# Substitutions in a nanobody against a zinc ribbon domain-containing protein

The target is a zinc ribbon domain-containing protein from Duganella guangzhouensis; the sequence used may be one domain of it.

Target sequence: MRKCPSCAEVVKAEAVVCRFCQRELPAIEAPVKTQAQYEEEMLILMDKYSIFFDGFNYFYKKEKFPTFAAALEQAKAA

Starting nanobody, numbered sequentially along the chain: EVQLVESGGGLVQPGGSLRLSCAASDYTGTFAVMGWYRQAPGKGREFVAAIQSNGLTKYADSVKGRFTISRDNSKNTVYLQMNSLRAEDTAVYYCAAANLFSDGPKYWGQGTQVTVSS

Predicted structure:
């Protein structure tokens, strides 16, 4: 797993195009982190900013977001 | 192949209680979120409750104070304690599980019928 440098969404390390913003991804030799490692980091941030995921959408203060990066940006801006 | 197996549904009088359980099979990790959705006849599927692996919970407003979600991460099992049941709680209840990525796979149970009738 790795982050897209354009939109910060987490994608598969072997992906050539980000499925969220449709930009080409830079080449990477090997995965930086496992899915479990990224999920642990996301859970820490979600606890810190009170972001909830229901399996489909992320929530911050009753506002719904389709991606984690969008919810986190809103939470940090508050 | 991962399968979610629900149990605990049934017929109950108004004001009664039921406890739903859902266990995942053939999955060795821990789901980031597990939860419950319900669908009444002629209506869309509606969110009921969910619990993250870190213990955070969310409830639909219609069930707050009456329903309690819990989980056992080591068994990939989620529970829904339903108290003070009302006729409008009548629905097929679906267990769901997912990891945190919004485009990742979603797993659903077959559904269990809950009927609240006098």

Every structure and every binding effect described here was computed, and none was measured in a laboratory.

1. The first round made the substitution L56W in CDR2 of the starting nanobody. It was predicted to leave binding about as it was, so Leu56 stayed. The starting nanobody had no reliably modelled placement on the target, so there were no trustworthy contacts for Leu56. Trp56 was modelled against the target's Ser50 and Phe52. A large aromatic ring can rest on such a surface, but here that contact brought no predicted gain.

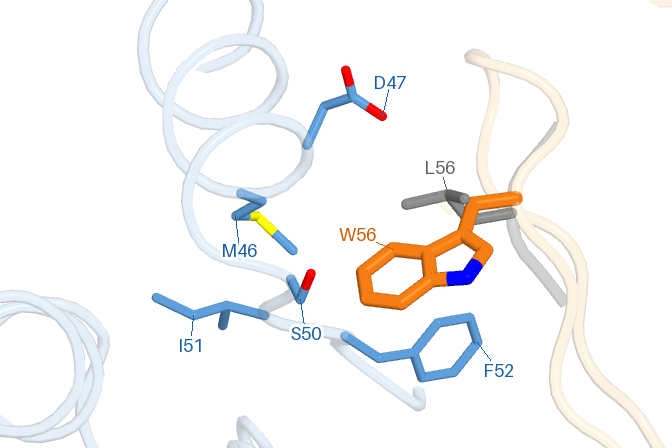
L56W, with the old side chain in gray, the new one in orange and the target's Met46, Asp47, Ser50, Ile51 and Phe52 in blue. Throughout, dashed lines are the polar contacts of just the one model drawn; the text follows the consensus of the predictions, so the two can differ.

2. Round two paired N99D with S102T, both in CDR3. Carrying them, the binder was expected to hold the target about as well as the working design did, and neither was kept. N99D adds a negative charge and S102T a methyl group, but neither residue had a dependable modelled contact before or after. The model therefore offers no explanation, and the pair says nothing about either change alone.

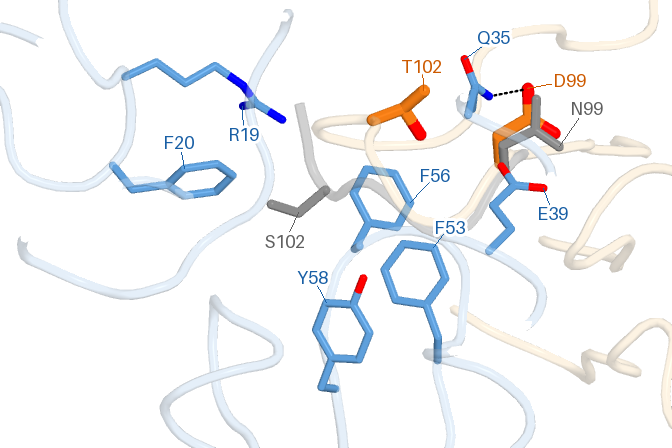
N99D and S102T, shown with the target's Arg19, Phe20, Gln35, Glu39, Phe53, Phe56 and Tyr58.

3. The next round joined V33T in CDR1 to D103I in CDR3. Introducing both left the predicted affinity for the target roughly unchanged, and the working design stayed as it was. V33T swaps a greasy side chain for a more polar one, while D103I does the reverse and removes a negative charge. With no reliable placement in either version, opposing effects can't be told apart from no effect.

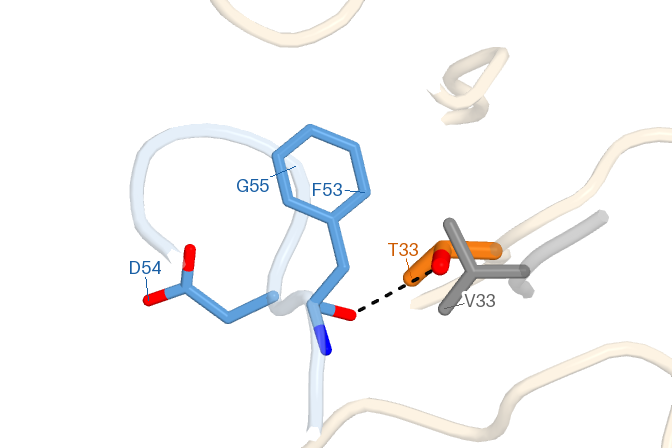
V33T, shown with the target's Phe53, Asp54 and Gly55.

4. Round four tested N54H in CDR2. Its computed effect on binding was close to nil, and Asn54 was retained. Histidine is larger than asparagine and has an aromatic ring, but neither side chain was placed reliably against the target. This result is weak evidence about what position 54 prefers.

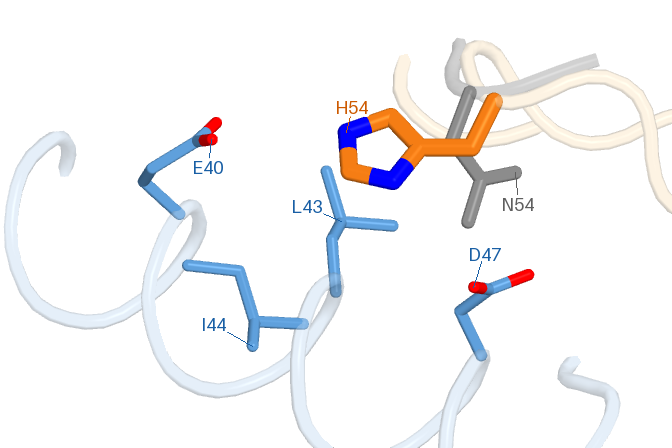
N54H, shown with the target's Glu40, Leu43, Ile44 and Asp47.

5. A50F, also in CDR2, replaced a very small side chain with a bulky aromatic one. The modelled interaction with the target about matched that of the working design, so Ala50 remained. Again there was no dependable contact before or after, and the model can't show whether the ring would fit.

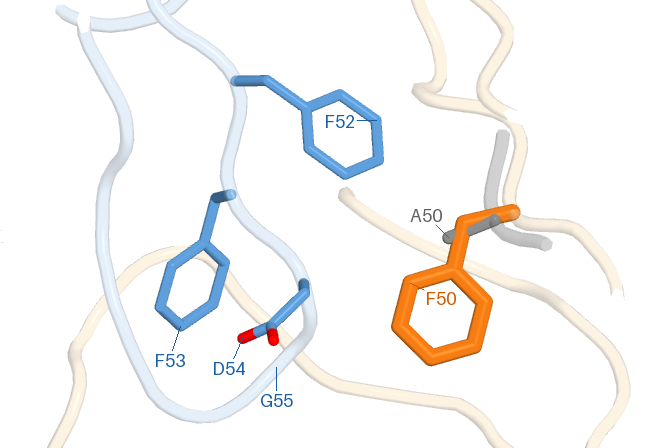
A50F, shown with the target's Phe52, Phe53, Asp54 and Gly55.

6. Round six returned to position 99 in CDR3 with N99G. This substitution raised the predicted affinity by a large margin, and Gly99 was carried forward. The complex now had a confident modelled placement, although Gly99 itself made only slight contact with the target's Glu39 and Phe53. Its own contacts are too few to explain the gain. Glycine is the smallest and most flexible residue, so it may have let the loop settle differently, which is an inference.

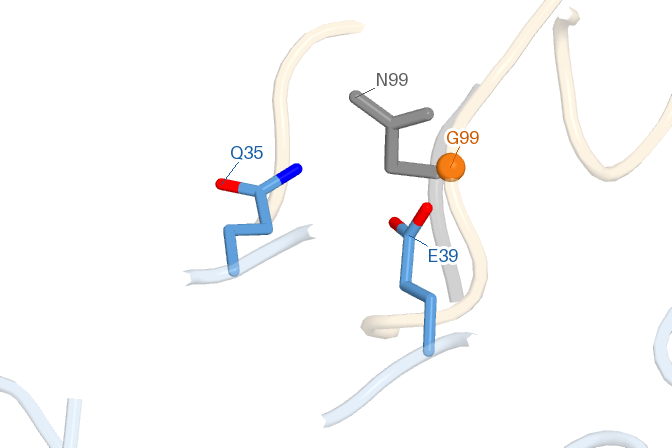
N99G, shown with the target's Gln35 and Glu39.

7. F101N changed the CDR3 residue two places along from Gly99. It was predicted to weaken binding greatly, and Phe101 was kept. In the working design, Phe101 lay against the target's Val10, Gln35, Glu39 and Met42. With Asn101 the model had no reliable placement. Asparagine is smaller and polar, so it probably can't replace the broad contact of the aromatic ring.

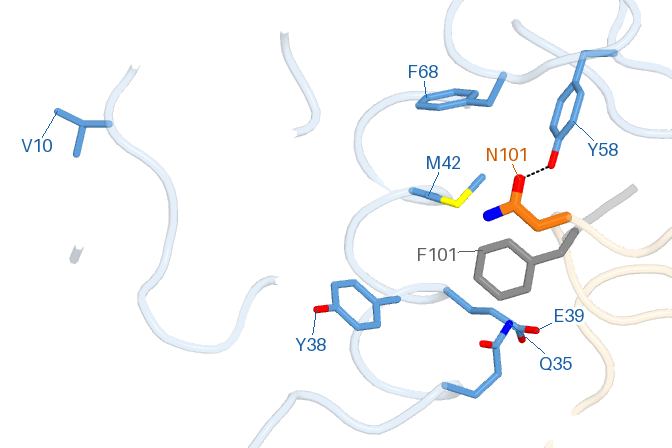
F101N, shown with the target's Val10, Gln35, Tyr38, Glu39, Met42, Tyr58 and Phe68.

8. F101S put a still smaller polar side chain at the same position. The resulting binder was modelled as far weaker on the target than the working design, so Phe101 stayed again. The contacts with Val10, Gln35, Glu39 and Met42 were lost along with any confident placement. Serine shares asparagine's likely shortcoming: too little nonpolar surface.

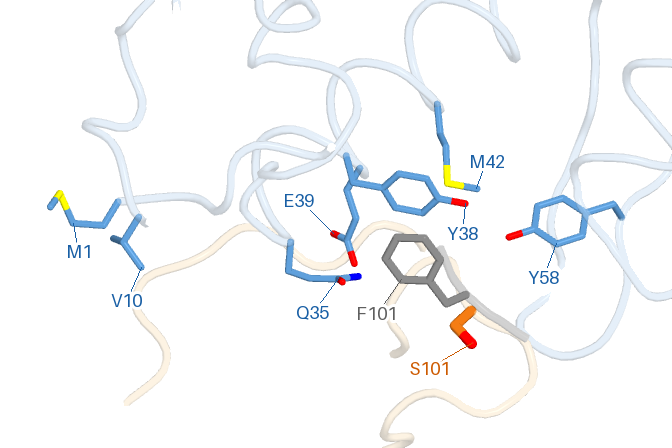
F101S, shown with the target's Met1, Val10, Gln35, Tyr38, Glu39, Met42 and Tyr58.

9. G99F placed a large aromatic side chain where glycine had been. The computed affinity fell, and Gly99 was retained. Phe99 gained a contact with Glu39, and neighbouring Gly104 and Pro105 gained contacts around Gly55 and Phe56. In exchange, the binder's Ser102 lost its contact with Phe53 and its backbone hydrogen bond to Tyr58, and Asp103 lost its salt bridge with Arg19. The bulk at 99 may have displaced the rest of the loop.

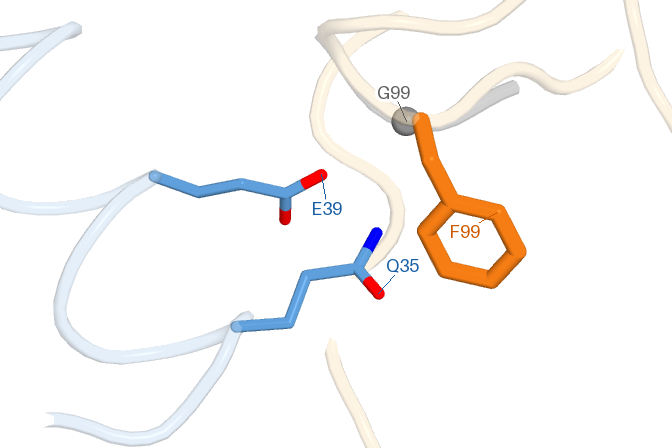
G99F, shown with the target's Gln35 and Glu39.

10. Round ten combined A50F and Q52F, two aromatic replacements in CDR2. Together they were predicted to weaken binding greatly, and neither was adopted. Ala50 had rested against the target's Phe52; Gln52 had touched Phe52 too, while its side chain hydrogen-bonded to the backbone of Phe53. Neither new residue had a reliable contact. Phenylalanine can't make glutamine's side-chain hydrogen bond, which may be part of the loss, but the round doesn't separate the two changes.

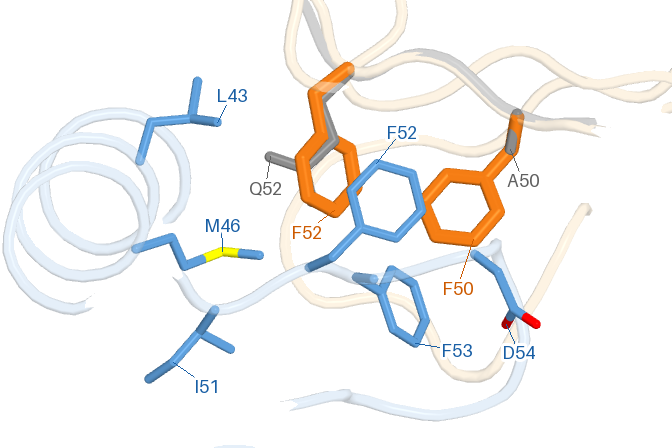
Q52F and A50F, laid onto the earlier design's pose with the target's Leu43, Met46, Ile51, Phe52, Phe53 and Asp54.

11. D103Y exchanged a charged CDR3 side chain for an aromatic one. The binder was expected to hold the target about as well as before, and Asp103 was kept. Asp103 had formed a salt bridge with Arg19. Tyr103 gave that up, but lay against Arg19 and Phe20 and hydrogen-bonded to the backbone of Val10. One set of contacts may have made up for the other.

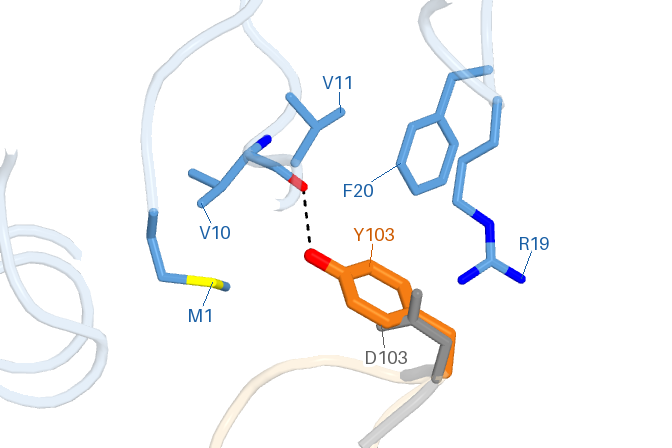
D103Y, shown with the target's Met1, Val10, Val11, Arg19 and Phe20.

12. The next round paired I51V in CDR2 with F101I in CDR3. Introducing them lowered the predicted affinity, so both original residues stayed. Position 51 made the same slight contact with Phe52 either way. Ile101 kept Gln35 and Glu39 but lost Val10 and Met42, and Ser102 lost its backbone hydrogen bond to Tyr58. Isoleucine is nonpolar but smaller than phenylalanine, which may explain the reduced contact, though the pair leaves the blame unassigned.

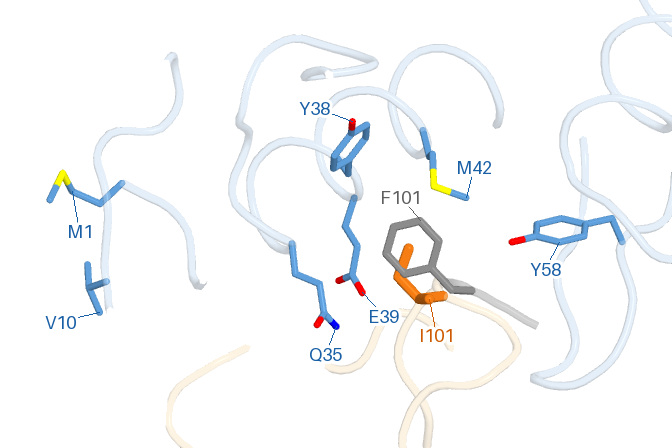
F101I, shown with the target's Met1, Val10, Gln35, Tyr38, Glu39, Met42 and Tyr58.

13. L100F enlarged a nonpolar side chain in CDR3. It was predicted to weaken binding, and Leu100 remained. Leu100 had touched Glu39, Met42, Leu43, Met46 and Phe53, with backbone hydrogen bonds to Glu39 and Tyr58. Phe100 lost Met46, Phe53 and the bond to Glu39. Elsewhere, Tyr37 lost its contacts with Asp54 and Phe56, and Lys58 its contact with Phe59. The larger ring probably fitted this crowded site less well.

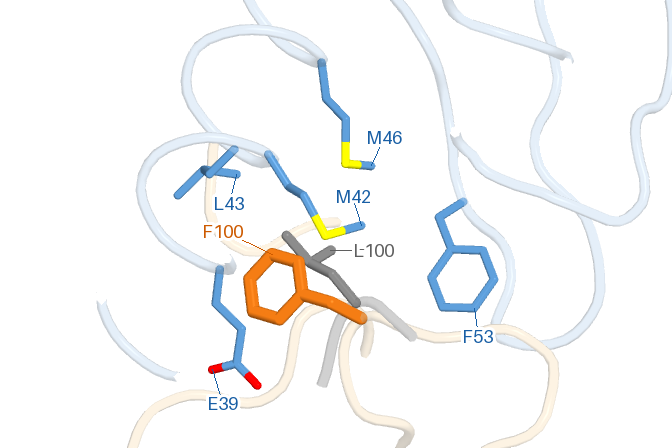
L100F, shown with the target's Glu39, Met42, Leu43, Met46 and Phe53.

14. L56R brought a long, positively charged side chain to CDR2. The modelled binder held the target more strongly than the working design, and Arg56 was carried forward. Leu56 had only lain against Phe52. Arg56 kept that contact and added a salt bridge with Asp47, while Ala50 gained a contact with Asp54. The pairing of opposite charges is a plausible source of the gain.

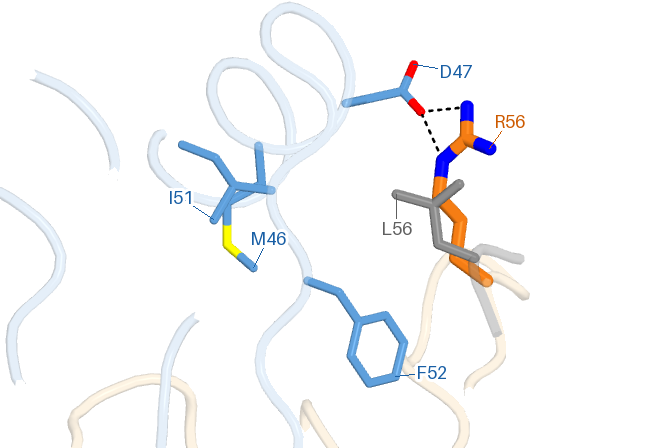
L56R, shown with the target's Met46, Asp47, Ile51 and Phe52.

15. K58G removed a long side chain at the end of CDR2. The computed affinity dropped by a large margin, and Lys58 was kept. Lys58 had lain against Phe52 and Phe59; Gly58 left only a slight touch on Phe52. Ser102 also lost its contacts with Phe53 and Tyr58, including a backbone hydrogen bond, despite new contacts from Phe47, Phe101 and Gly104. Glycine has no side chain to cover the two aromatic residues, a likely part of the loss.

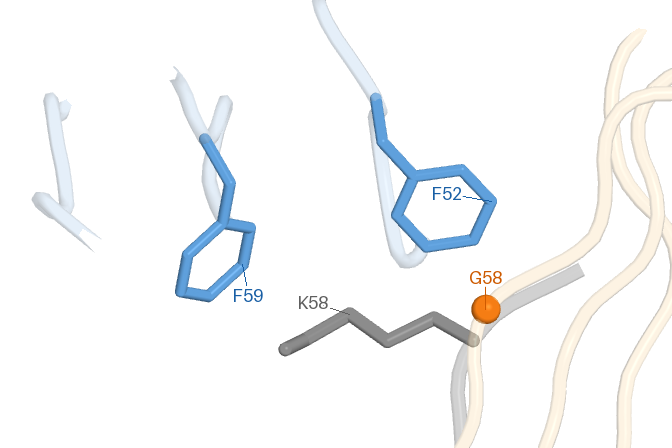
K58G, shown with the target's Phe52 and Phe59.

16. D103Y was tested again, now alongside Arg56. Its predicted effect on binding was again about neutral, and Asp103 stayed. This time Asp103 gave up its salt bridge with Arg19 and its contacts with Arg19 and Phe20, while Tyr103 found no lasting contact of its own. Phe101 also lost its contact with Met1. That so much could go without a predicted penalty suggests this edge of the interface contributes little.

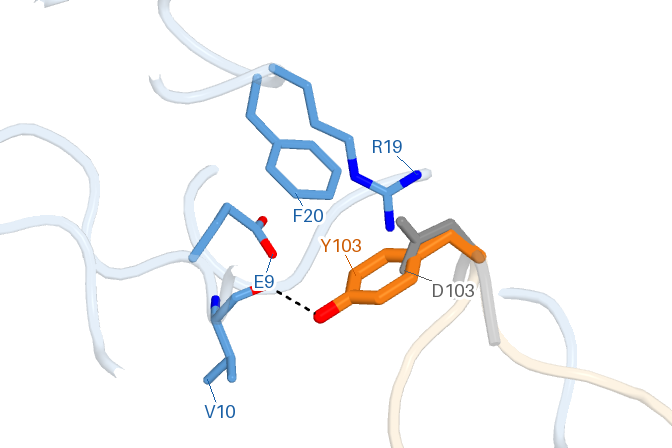
D103Y, shown with the target's Glu9, Val10, Arg19 and Phe20.

17. Round seventeen combined F31P and A32R in CDR1. Together they increased the predicted affinity, and both were carried forward. Position 31 had no lasting contact before or after. Ala32 had only grazed Glu39, whereas Arg32 lay against it and formed salt bridges with Glu39 and Glu40. Contacts from Phe101 to Met1 and from Asp103 to Arg19 disappeared. Arginine's charge suits this acidic patch, but a contribution from Pro31 can't be excluded.

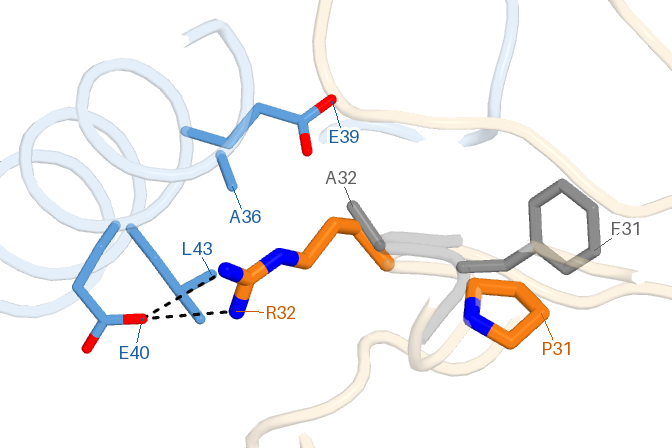
A32R and F31P, shown with the target's Ala36, Glu39, Glu40 and Leu43.

18. L100F was tried once more, on the design now carrying Pro31 and Arg32. It was again predicted to weaken binding, and Leu100 stayed. Here Phe100 kept all of leucine's listed contacts, including both backbone hydrogen bonds. New contacts even appeared from Asn54 to Asp47, Phe101 to Met1 and Lys106 to Gly55. The contacts don't explain the loss; a less comfortable fit for the larger ring is only a possibility.

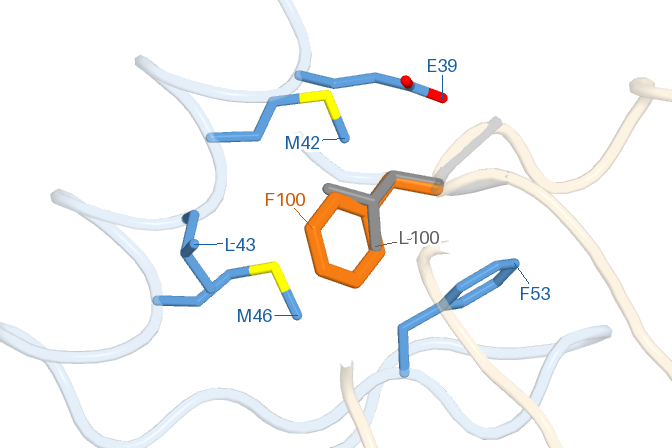
L100F, with the old binder laid onto the new pose and the target's Glu39, Met42, Leu43, Met46 and Phe53.

The best design overall carries F31P, A32R, L56R and N99G, and is predicted to bind far better than the starting nanobody.

Final sequence: EVQLVESGGGLVQPGGSLRLSCAASDYTGTPRVMGWYRQAPGKGREFVAAIQSNGRTKYADSVKGRFTISRDNSKNTVYLQMNSLRAEDTAVYYCAAAGLFSDGPKYWGQGTQVTVSS

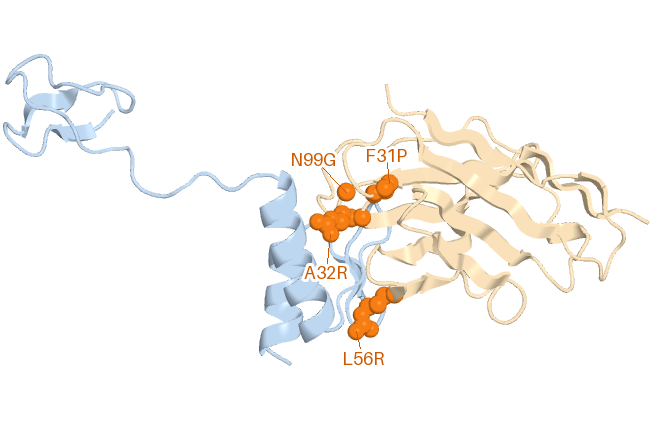
The whole final complex, with the target in pale blue, the binder in pale orange and the side chains that differ from the start as orange spheres.

What does this target want from a binder? The predictions favor a nonpolar CDR3 centre flanked by positive charge. Leucine suits position 100, among Glu39, Met42, Leu43, Met46 and Phe53, and phenylalanine there was unfavorable twice. Position 101 favors a large aromatic side chain: asparagine and serine were far worse, and isoleucine was worse in a paired change. Glycine is preferred at 99, where aspartate brought no gain in a pair and phenylalanine was unfavorable.

Around that centre, arginine at 56 can pair with Asp47, and arginine at 32 with Glu39 and Glu40, though the latter arrived with F31P. Lysine at 58 covers Phe52 and Phe59 and shouldn't be cut back to glycine. Ala50 and Gln52 are best left together, since replacing both with phenylalanine was strongly unfavorable, with the culprit unresolved. Ser102 also contributes, touching Phe53 and Tyr58 and hydrogen-bonding to the backbones of Tyr58 and Pro66. Position 103 looks tolerant, as tyrosine made little predicted difference in two settings. The neutral results from the first five rounds deserve less weight, because the starting nanobody had no reliable placement from which to judge them.